The target is a bacterial polyketide cyclase.

Target sequence: MTERTVRHATIVVERRLGAPPTRVFAAWANSDERRRWDVPGDDWVVAEHEQDFRVGGRERSRFGPPGDPAYLSDGVFLDIVPDTRIISAGTMHDHDAPVTATLFTVEFYPDGRGTRLVLTDQSAFFGGETESDRKAGWGEIVDRLSTYLERAKEG

Starting minibinder sequence: RPFTQQDVLRENFEFRKFLRKIAVEIYKEGKAKGLTEEEIKELRDKVYKELTKGFDEYIARKLAEN

Here is the predicted structure of the unmutated complex.
Amino acid sequence: MTERTVRHATIVVERRLGAPPTRVFAAWANSDERRRWDVPGDDWVVAEHEQDFRVGGRERSRFGPPGDPAYLSDGVFLDIVPDTRIISAGTMHDHDAPVTATLFTVEFYPDGRGTRLVLTDQSAFFGGETESDRKAGWGEIVDRLSTYLERAKEG
Amino acid sequence: RPFTQQDVLRENFEFRKFLRKIAVEIYKEGKAKGLTEEEIKELRDKVYKELTKGFDEYIARKLAEN
């Protein structure tokens, strides 16, 4: 029997953030803010970002390193509960090749003056990425979000 | 052991990561030398074409060795 070329996994990343749920949720709800933090790595950029932030609305992000932002994320919002939860589903292309399909959930729990953030990524992987690669990427993105939120307090 | 389709997918993933690292270096060097965005893109595309040719030949050879 031919070896399968698709793998499935569920990835959960949990992080405590210093901003309250209303603030963290706003960073997701606002495309101008998402462009500032929603990318892994220190040198990478969001080259394009659009979202129609409502159930049934589309979202799209092109990102990667300067000079070759070749990742394209394209999806749809499936559930939005203000300050509480966002569920979306979509695909990722890398250099125009489709590589994953994902059901994504983010939850914002009060935690003192801050937020306990829970990200759940349930993906089909068919482009060579593993769940360990994806989990590392989410960790980097959440680290950028944390930094962005701290700097926004100062500005 | 035989080179599988899973191995091909993993190699593709790693090759794209390698390409992105090369693109960053070309971009940094081009900006430092005062090249335009268009000139940097042209250099990148030329390098990508040559690297991709080599990568495709490597993959084909690995599969032929099965």
């Amino acid at each position: 029997m031919t070896e399968r070329t698709v793998r499935h996994a569920t990835i959960v990343v949990e992080r405590r953030l210093g901003a309250p749920p209303t603030r963290v949720f706003a960073a997701w709800a606002n495309s101008d803010e998402r462009r500032r933090w929603d990318v892994p790595g220190d040198d990478w950029v969001v080259a394009e970002h659009e979202q129609d932030f409502r159930v049934g609305g589309r979202e799209r992000s092109r990102f990667g390193p300067p000079g070759d932002p070749a990742y394209l994320s394209d999806g749809v919002f499936l559930d939005i509960v203000p300050d509480t939860r966002i569920i979306s589903a979509g695909t990722m292309h890398d250099h125009d090749a489709p590589v994953t399909a994902t059901l994504f959930t983010v939850e914002f729990y009060p935690d003192g003056r801050g937020t306990r953030l829970v990200l759940t990524d349930q993906s089909a992987f068919f482009g060579g990425e593993t769940e360990s690669d994806r989990k590392a990427g989410w960790g980097e993105i959440v680290d950028r979000l944390s930094t962005y939120l701290e700097r926004a307090k100062e500005g | 052991r035989p080179f599988t389709q899973q191995d091909v997918l993993r190699e593709n993933f790693e090759f794209r990561k390698f390409l992105r690292k090369i693109a960053v270096e070309i971009y940094k060097e081009g900006k430092a030398k005062g090249l335009t965005e268009e000139e940097i893109k042209e250099l990148r595309d030329k390098v990508y074409k040559e690297l991709t040719k080599g990568f495709d030949e490597y993959i084909a050879r690995k599969l032929a060795e099965n």

All structures and binding outcomes described here came from a prediction model, and none was measured.

The first variant changed R to N at position 16, R to I at position 20 and Y to V at position 27, all in the binder's first helix. Predicted affinity fell sharply. R16 and R20 had formed salt bridges with target D94, and Y27 had rested against target P66 and G67. The variant could not be placed reliably, perhaps because its smaller, neutral side chains gave up too much at once. The starting design remained the baseline, the design to beat.

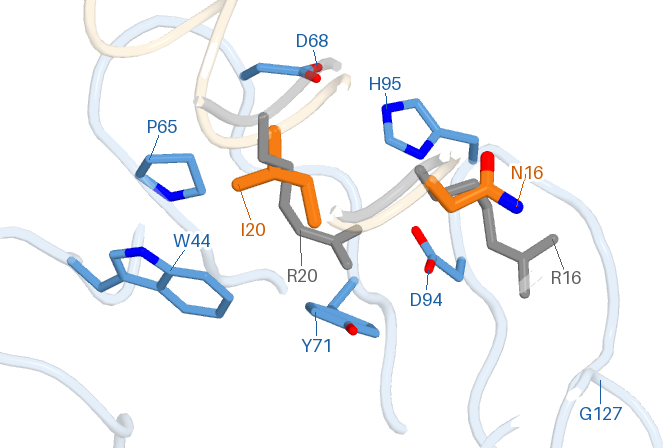
R to I at position 20 and R to N at position 16, overlaid on the earlier pose near target W44, Y71 and D94, with old side chains gray, new ones orange and target residues blue. Only one of the repeated predictions is pictured each time, with dashes for its possible hydrogen bonds; only those that persist from model to model count as bonds in the text.

Next came R to M at position 10, R to L at position 16 and R to M at position 44. These substitutions were predicted to diminish binding greatly. The arginines had paired with target D133, D94 and D68, respectively, and hydrophobic side chains cannot replace such salt bridges. No dependable pose emerged.

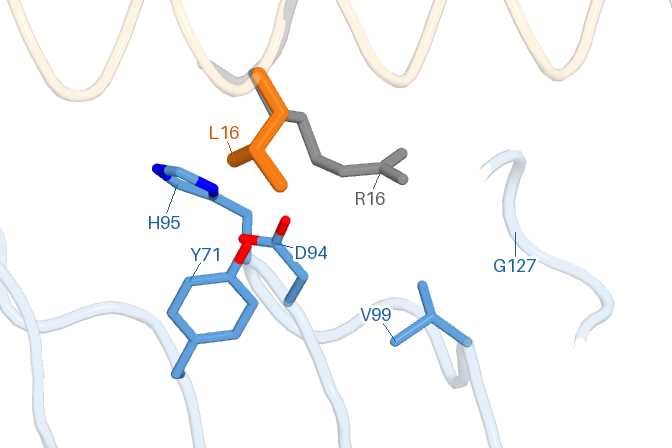
R to L at position 16, superimposed on the earlier pose beside target D94, H95 and G127.

A variant with V to A at position 24 and K to L at position 41 came out ahead in the prediction. V24 had packed against target P65, which the alanine only grazed. In the second helix, K41 had made no lasting contact, while the leucine brushed target G67. Such faint contacts do not explain the gain, and neither substitution can be credited alone. Both entered the new baseline.

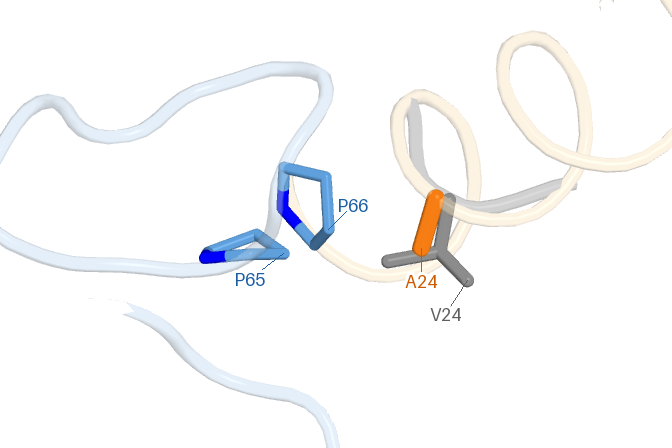
V to A at position 24, with target P65 and P66.

Changing R to M at position 20 and T to R at position 52 left predicted affinity about level. Methionine gave up the arginine's salt bridge to target D94 and hydrogen bond to Y71, but kept the packing on W44, P65 and Y71 and added A70 and H95. Position 52 stayed off the interface, and binder L9 lost touch with target F126. Broader packing may have offset the lost polar bonds. The baseline was kept.

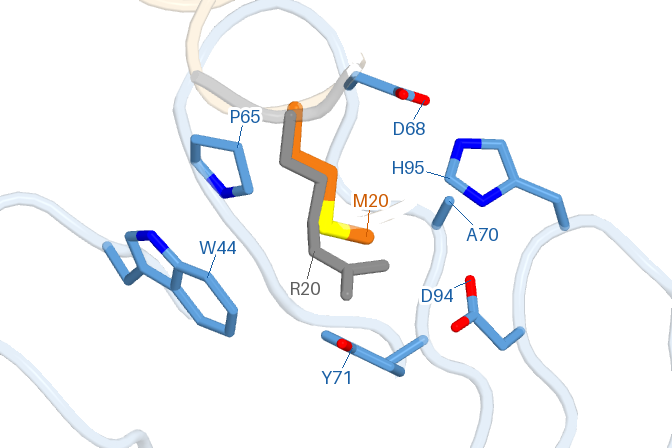
R to M at position 20, among target W44, P65, A70, Y71, D94 and H95.

With Q to P at position 5, F to V at position 18 and R to H at position 44, the design came out far behind in the prediction. H44 still touched target D68 but lacked the arginine's salt bridge to it and hydrogen bond to the G67 backbone. Binder Y48 also lost its packing on D68. P5 only skimmed target T5, where glutamine had packed, and position 18 had no steady target contact either way. A weakened hold on D68 is one plausible cause.

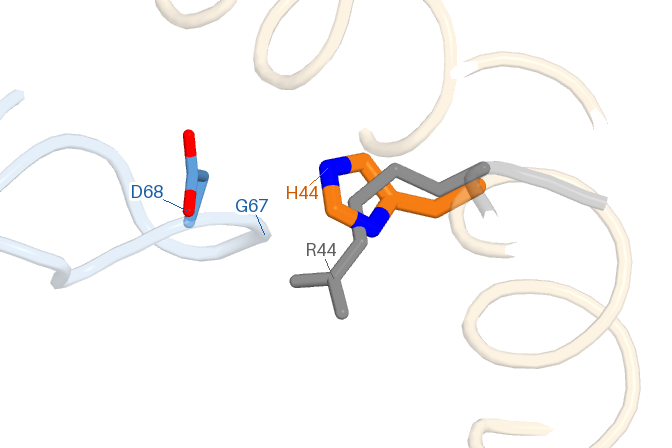
R to H at position 44, beside target G67 and D68.

Substituting T to E at position 4, R to I at position 20 and R to A at position 44 was expected to reduce affinity severely. The model found no convincing pose. T4, in the binder's opening loop, had hydrogen-bonded to target E3, which a glutamate might repel, and the salt bridges to target D94 and D68 were no longer possible.

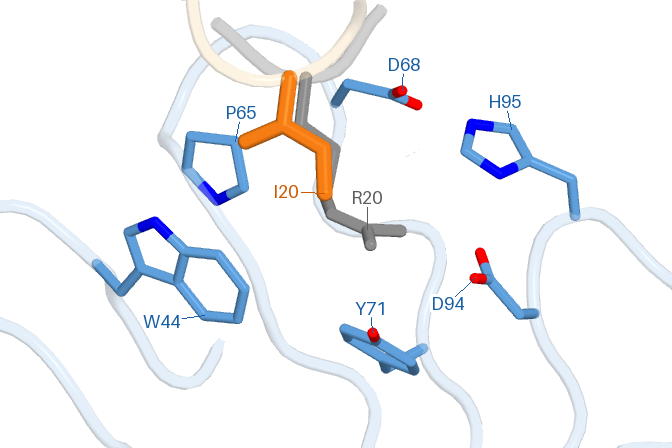
R to I at position 20, laid over the earlier pose near target W44, P65, Y71 and D94.

The pair F to Y at position 13 and R to K at position 44 was inferior by the score. Tyrosine packed on target G128, E129 and D133 just as phenylalanine had. Lysine kept the salt bridge with target D68 but lost the hydrogen bond to the G67 backbone. This suggests that charge alone is not enough here, since arginine's broad guanidinium group can serve two partners at once.

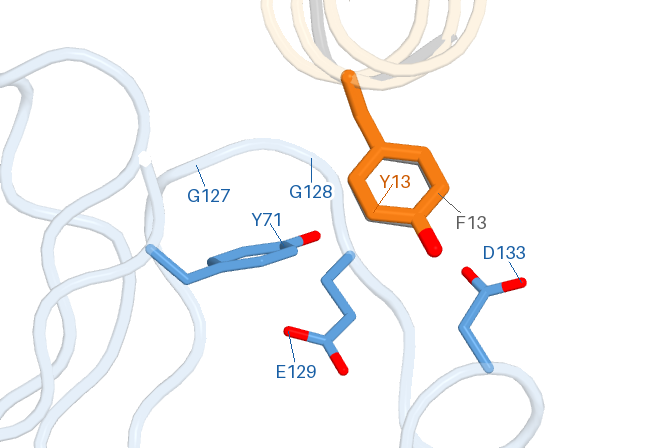
F to Y at position 13, against target G128, E129 and D133.

Predicted affinity also fell with Q to K at position 5 and R to N at position 10. K5 preserved the packing on target T5. N10, short and neutral, made no stable contact, whereas R10 had bonded to both target D133 and the G128 backbone. Binder Q6 lost its hydrogen bond to the backbone of target R4 as well, so this end of the helix appeared less well anchored.

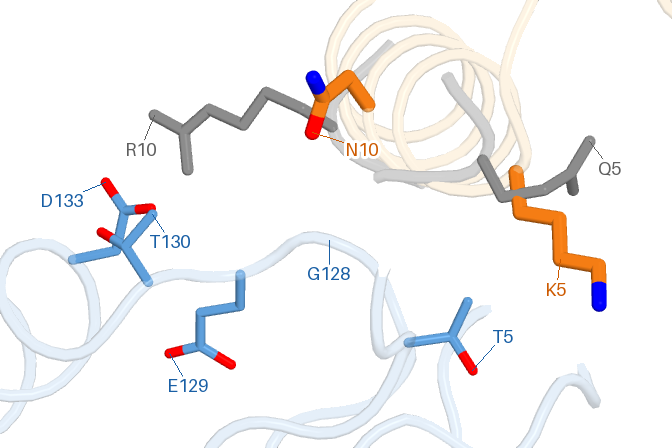
R to N at position 10 and Q to K at position 5, with target T5, G128 and D133.

Another variant combined Q to Y at position 6, F to R at position 13 and R to L at position 16. It was predicted to diminish binding drastically. In the baseline, Q6 had bonded to the backbone of target R4, F13 had covered target G128, E129 and D133, and R16 had leaned on target D94. With no trustworthy pose, the damage could not be apportioned.

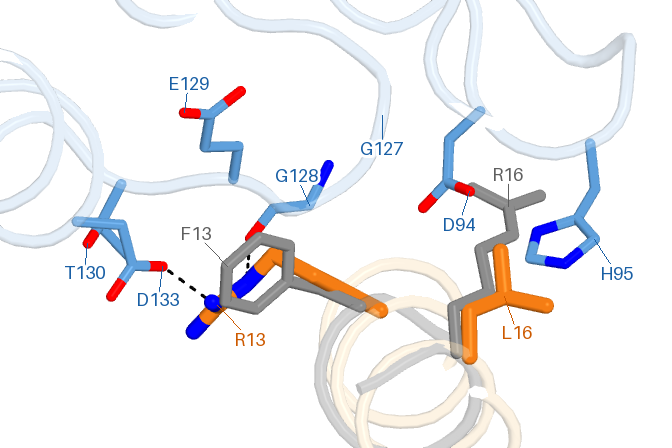
F to R at position 13 and R to L at position 16, near target D94, H95, G128, E129 and D133.

Introducing T to G at position 4 and R to S at position 10 put the design behind in the prediction. Glycine has no side chain to keep the hydrogen bond to target E3. Serine made only glancing contact with target G128 and, like asparagine before it, offered D133 no salt bridge.

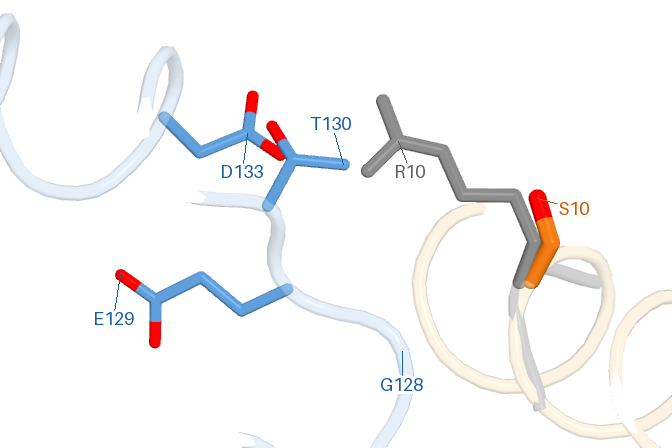
R to S at position 10, facing target G128, T130 and D133.

For F to N at position 13, R to I at position 16 and R to M at position 20, predicted affinity dropped steeply. The binding mode became uncertain. M20 had been tolerated earlier, so the likelier causes were the loss of the ring lying on target G128 and E129, the loss of the arginine beside target D94, or both.

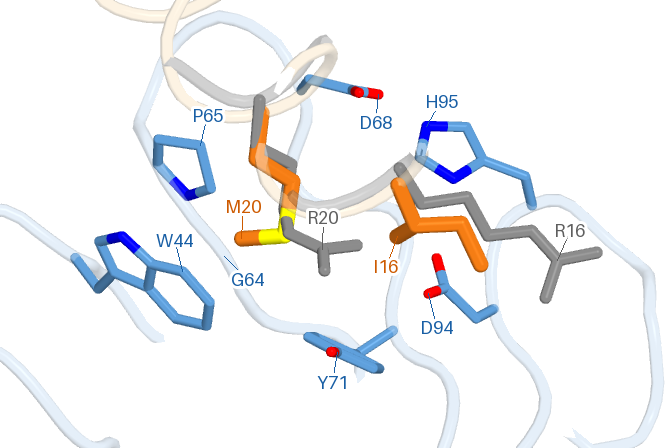
R to M at position 20 and R to I at position 16, overlaid on the earlier pose by target W44, Y71, D94 and H95.

The substitutions Q to M at position 6 and R to Q at position 20 were expected to reduce affinity. M6 packed on target R4, T5 and R7 but lost the hydrogen bond to the R4 backbone. Q20 retained the packing on target W44, P65 and Y71 and the hydrogen bond to Y71. However, it lost the D94 salt bridge without gaining methionine's wider packing, which may have contributed.

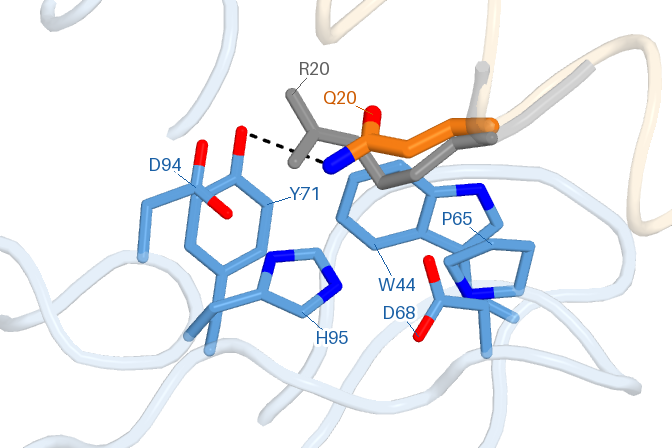
R to Q at position 20, with target W44, P65, Y71 and D94.

A design carrying R to M at position 10, R to Y at position 16 and R to K at position 20 was far inferior by the score. It had no reliable pose. Lysine preserved the charge at position 20, but that evidently could not make up for replacing the arginines that had met target D133 and D94 from positions 10 and 16.

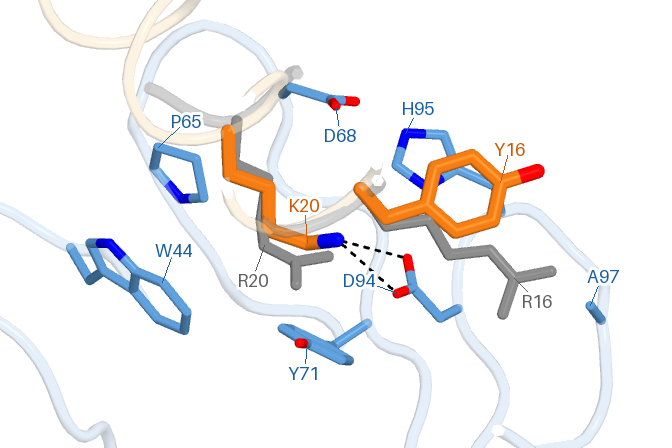
R to K at position 20 and R to Y at position 16, set on the earlier pose near target Y71, D94 and H95.

Making R to G at position 16 and R to S at position 44 caused a large fall in predicted affinity. Again the model could not settle on a pose. Neither small residue was likely to reach the arginines' former partners, target D94 and D68, and glycine also tends to destabilize a helix.

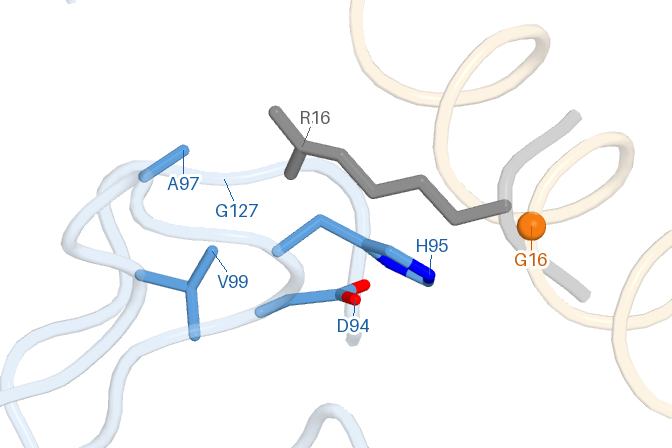
R to G at position 16, opposite target D94, H95 and G127.

The combination of Q to N at position 6, R to H at position 10 and R to K at position 44 came out behind in the prediction. N6 kept the bond to the backbone of target R4 and gained one to target E3, while binder T4 lost its own to E3. H10 scarcely met target G128 and made no bridge to D133. K44 again held target D68 but missed G67. The two arginine replacements probably outweighed any benefit from N6.

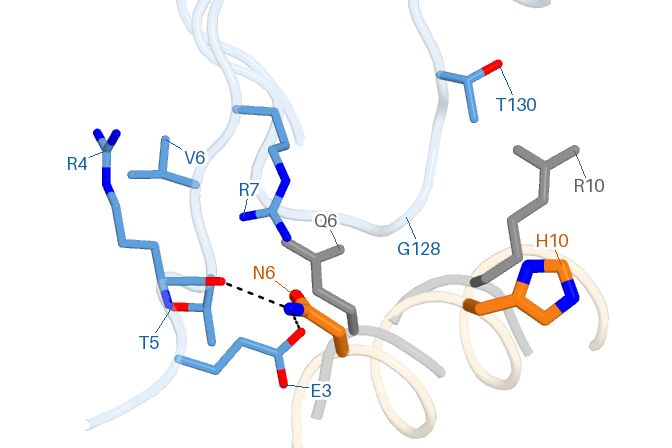
Q to N at position 6 and R to H at position 10, with target E3, R4, T5 and G128.

Together, N to D at position 12, R to M at position 20 and E to K at position 42 were predicted to boost binding. M20 traded the arginine's polar bonds for packing across target W44, P65, D68, Y71 and H95, and its flexible, nonpolar chain plausibly suited the rings there. Binder R16 gained a hydrogen bond to the backbone of target D94, while L9 lost contact with target F126. Positions 12 and 42 made no persistent target contact before or after. Because M20 had made little difference alongside R52, they may still have helped indirectly. All three substitutions were carried into the baseline.

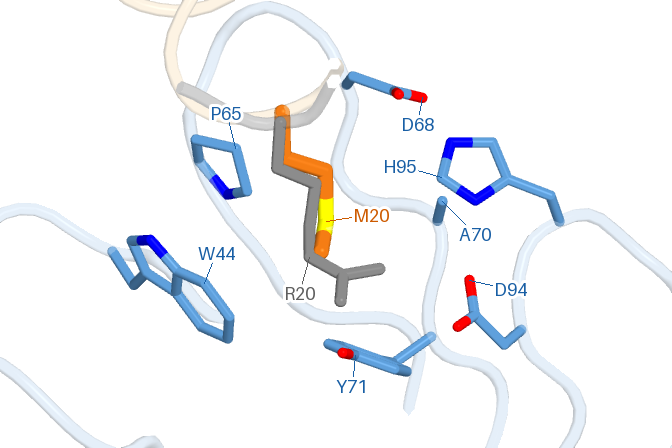
R to M at position 20, surrounded by target W44, P65, D68, Y71 and H95.

With M to R at position 20, A to S at position 24 and K to A at position 49, predicted affinity fell. R20 recovered its bonds to target Y71 and D94 but lacked methionine's packing on D68 and H95. S24 hydrogen-bonded to target D43, and position 49 remained out of contact. Binder R16 gained a salt bridge to target D94 and a hydrogen bond to H95, losing its D94 backbone bond and H95 packing. Added polar bonds did not ensure a gain, perhaps because polar groups must shed water to form them.

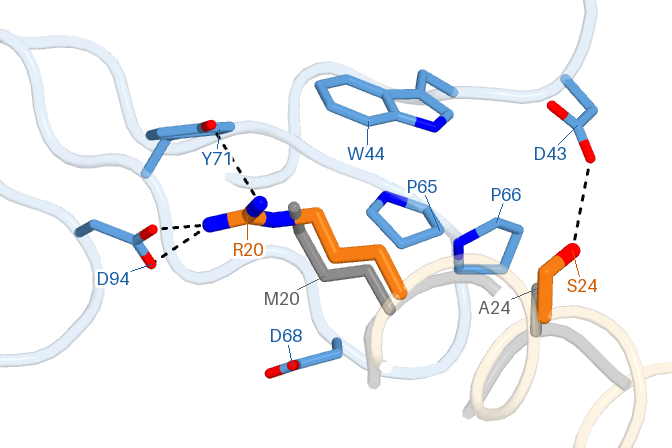
M to R at position 20 and A to S at position 24, with target D43, W44, Y71 and D94.

A variant with F to Y at position 13, M to R at position 20 and Y to R at position 48 was expected to reduce affinity. Y13 matched the phenylalanine's contacts, and R20 again exchanged packing for polar bonds. Binder R16 swapped its bond to the backbone of target D94 for a salt bridge and a bond to the G127 backbone. R48 only brushed target D68 and H95, whereas tyrosine had both packed on D68 and hydrogen-bonded to it. An opposite charge thus seemed a poor substitute for a well-placed ring and hydroxyl.

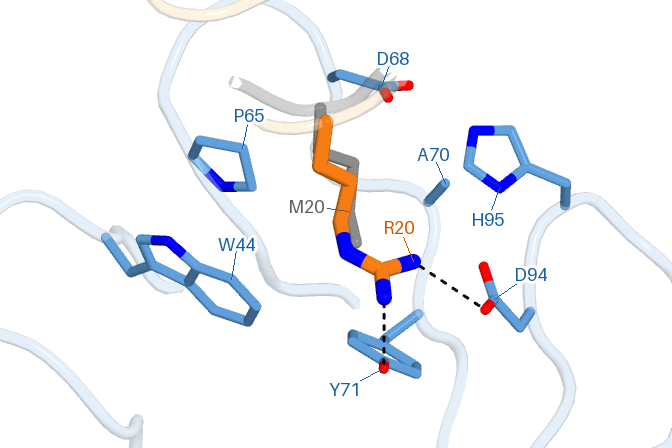
M to R at position 20, near target W44, P65, Y71, D94 and H95.

The best design overall therefore carried N to D at position 12, R to M at position 20, V to A at position 24, K to L at position 41 and E to K at position 42. It came out far ahead of the start in the prediction, with a confidently modelled interface.

Final sequence: RPFTQQDVLREDFEFRKFLMKIAAEIYKEGKAKGLTEEEILKLRDKVYKELTKGFDEYIARKLAEN

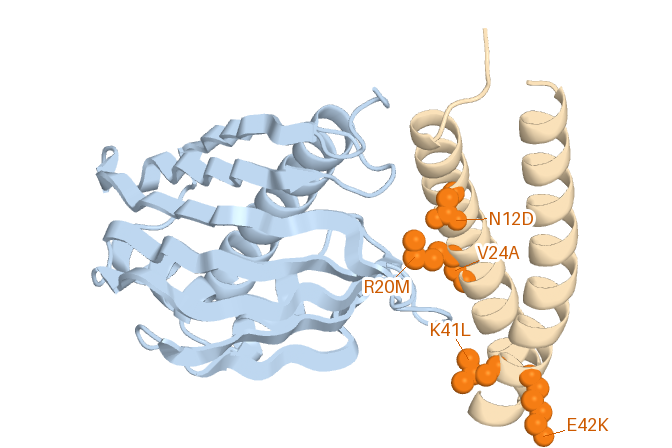
The final complex, with the target pale blue, the binder pale orange and side chains that differ from the start as orange spheres.

The predictions favor a binder that meets this target's acidic residues and exposed loop backbone with arginines: R10 for target D133 and G128, R16 for D94 and H95, and R44 for D68 and G67. Every variant replacing one of these fell behind, and each one lacking R16 lost a reliable pose, although other substitutions always came along.

Elsewhere, the predictions favor methionine at binder position 20, against target W44, P65, Y71 and H95, with alanine sufficient at position 24. They support keeping binder F13 over target G128 and E129, Y27 on P66 and G67, Y48 on D68, and an amide side chain at position 6 for the backbone of target R4. They argue against shortening or neutralizing the anchoring arginines, treating lysine as equivalent at position 44, or assuming that every nearby acid on the target needs another positive charge.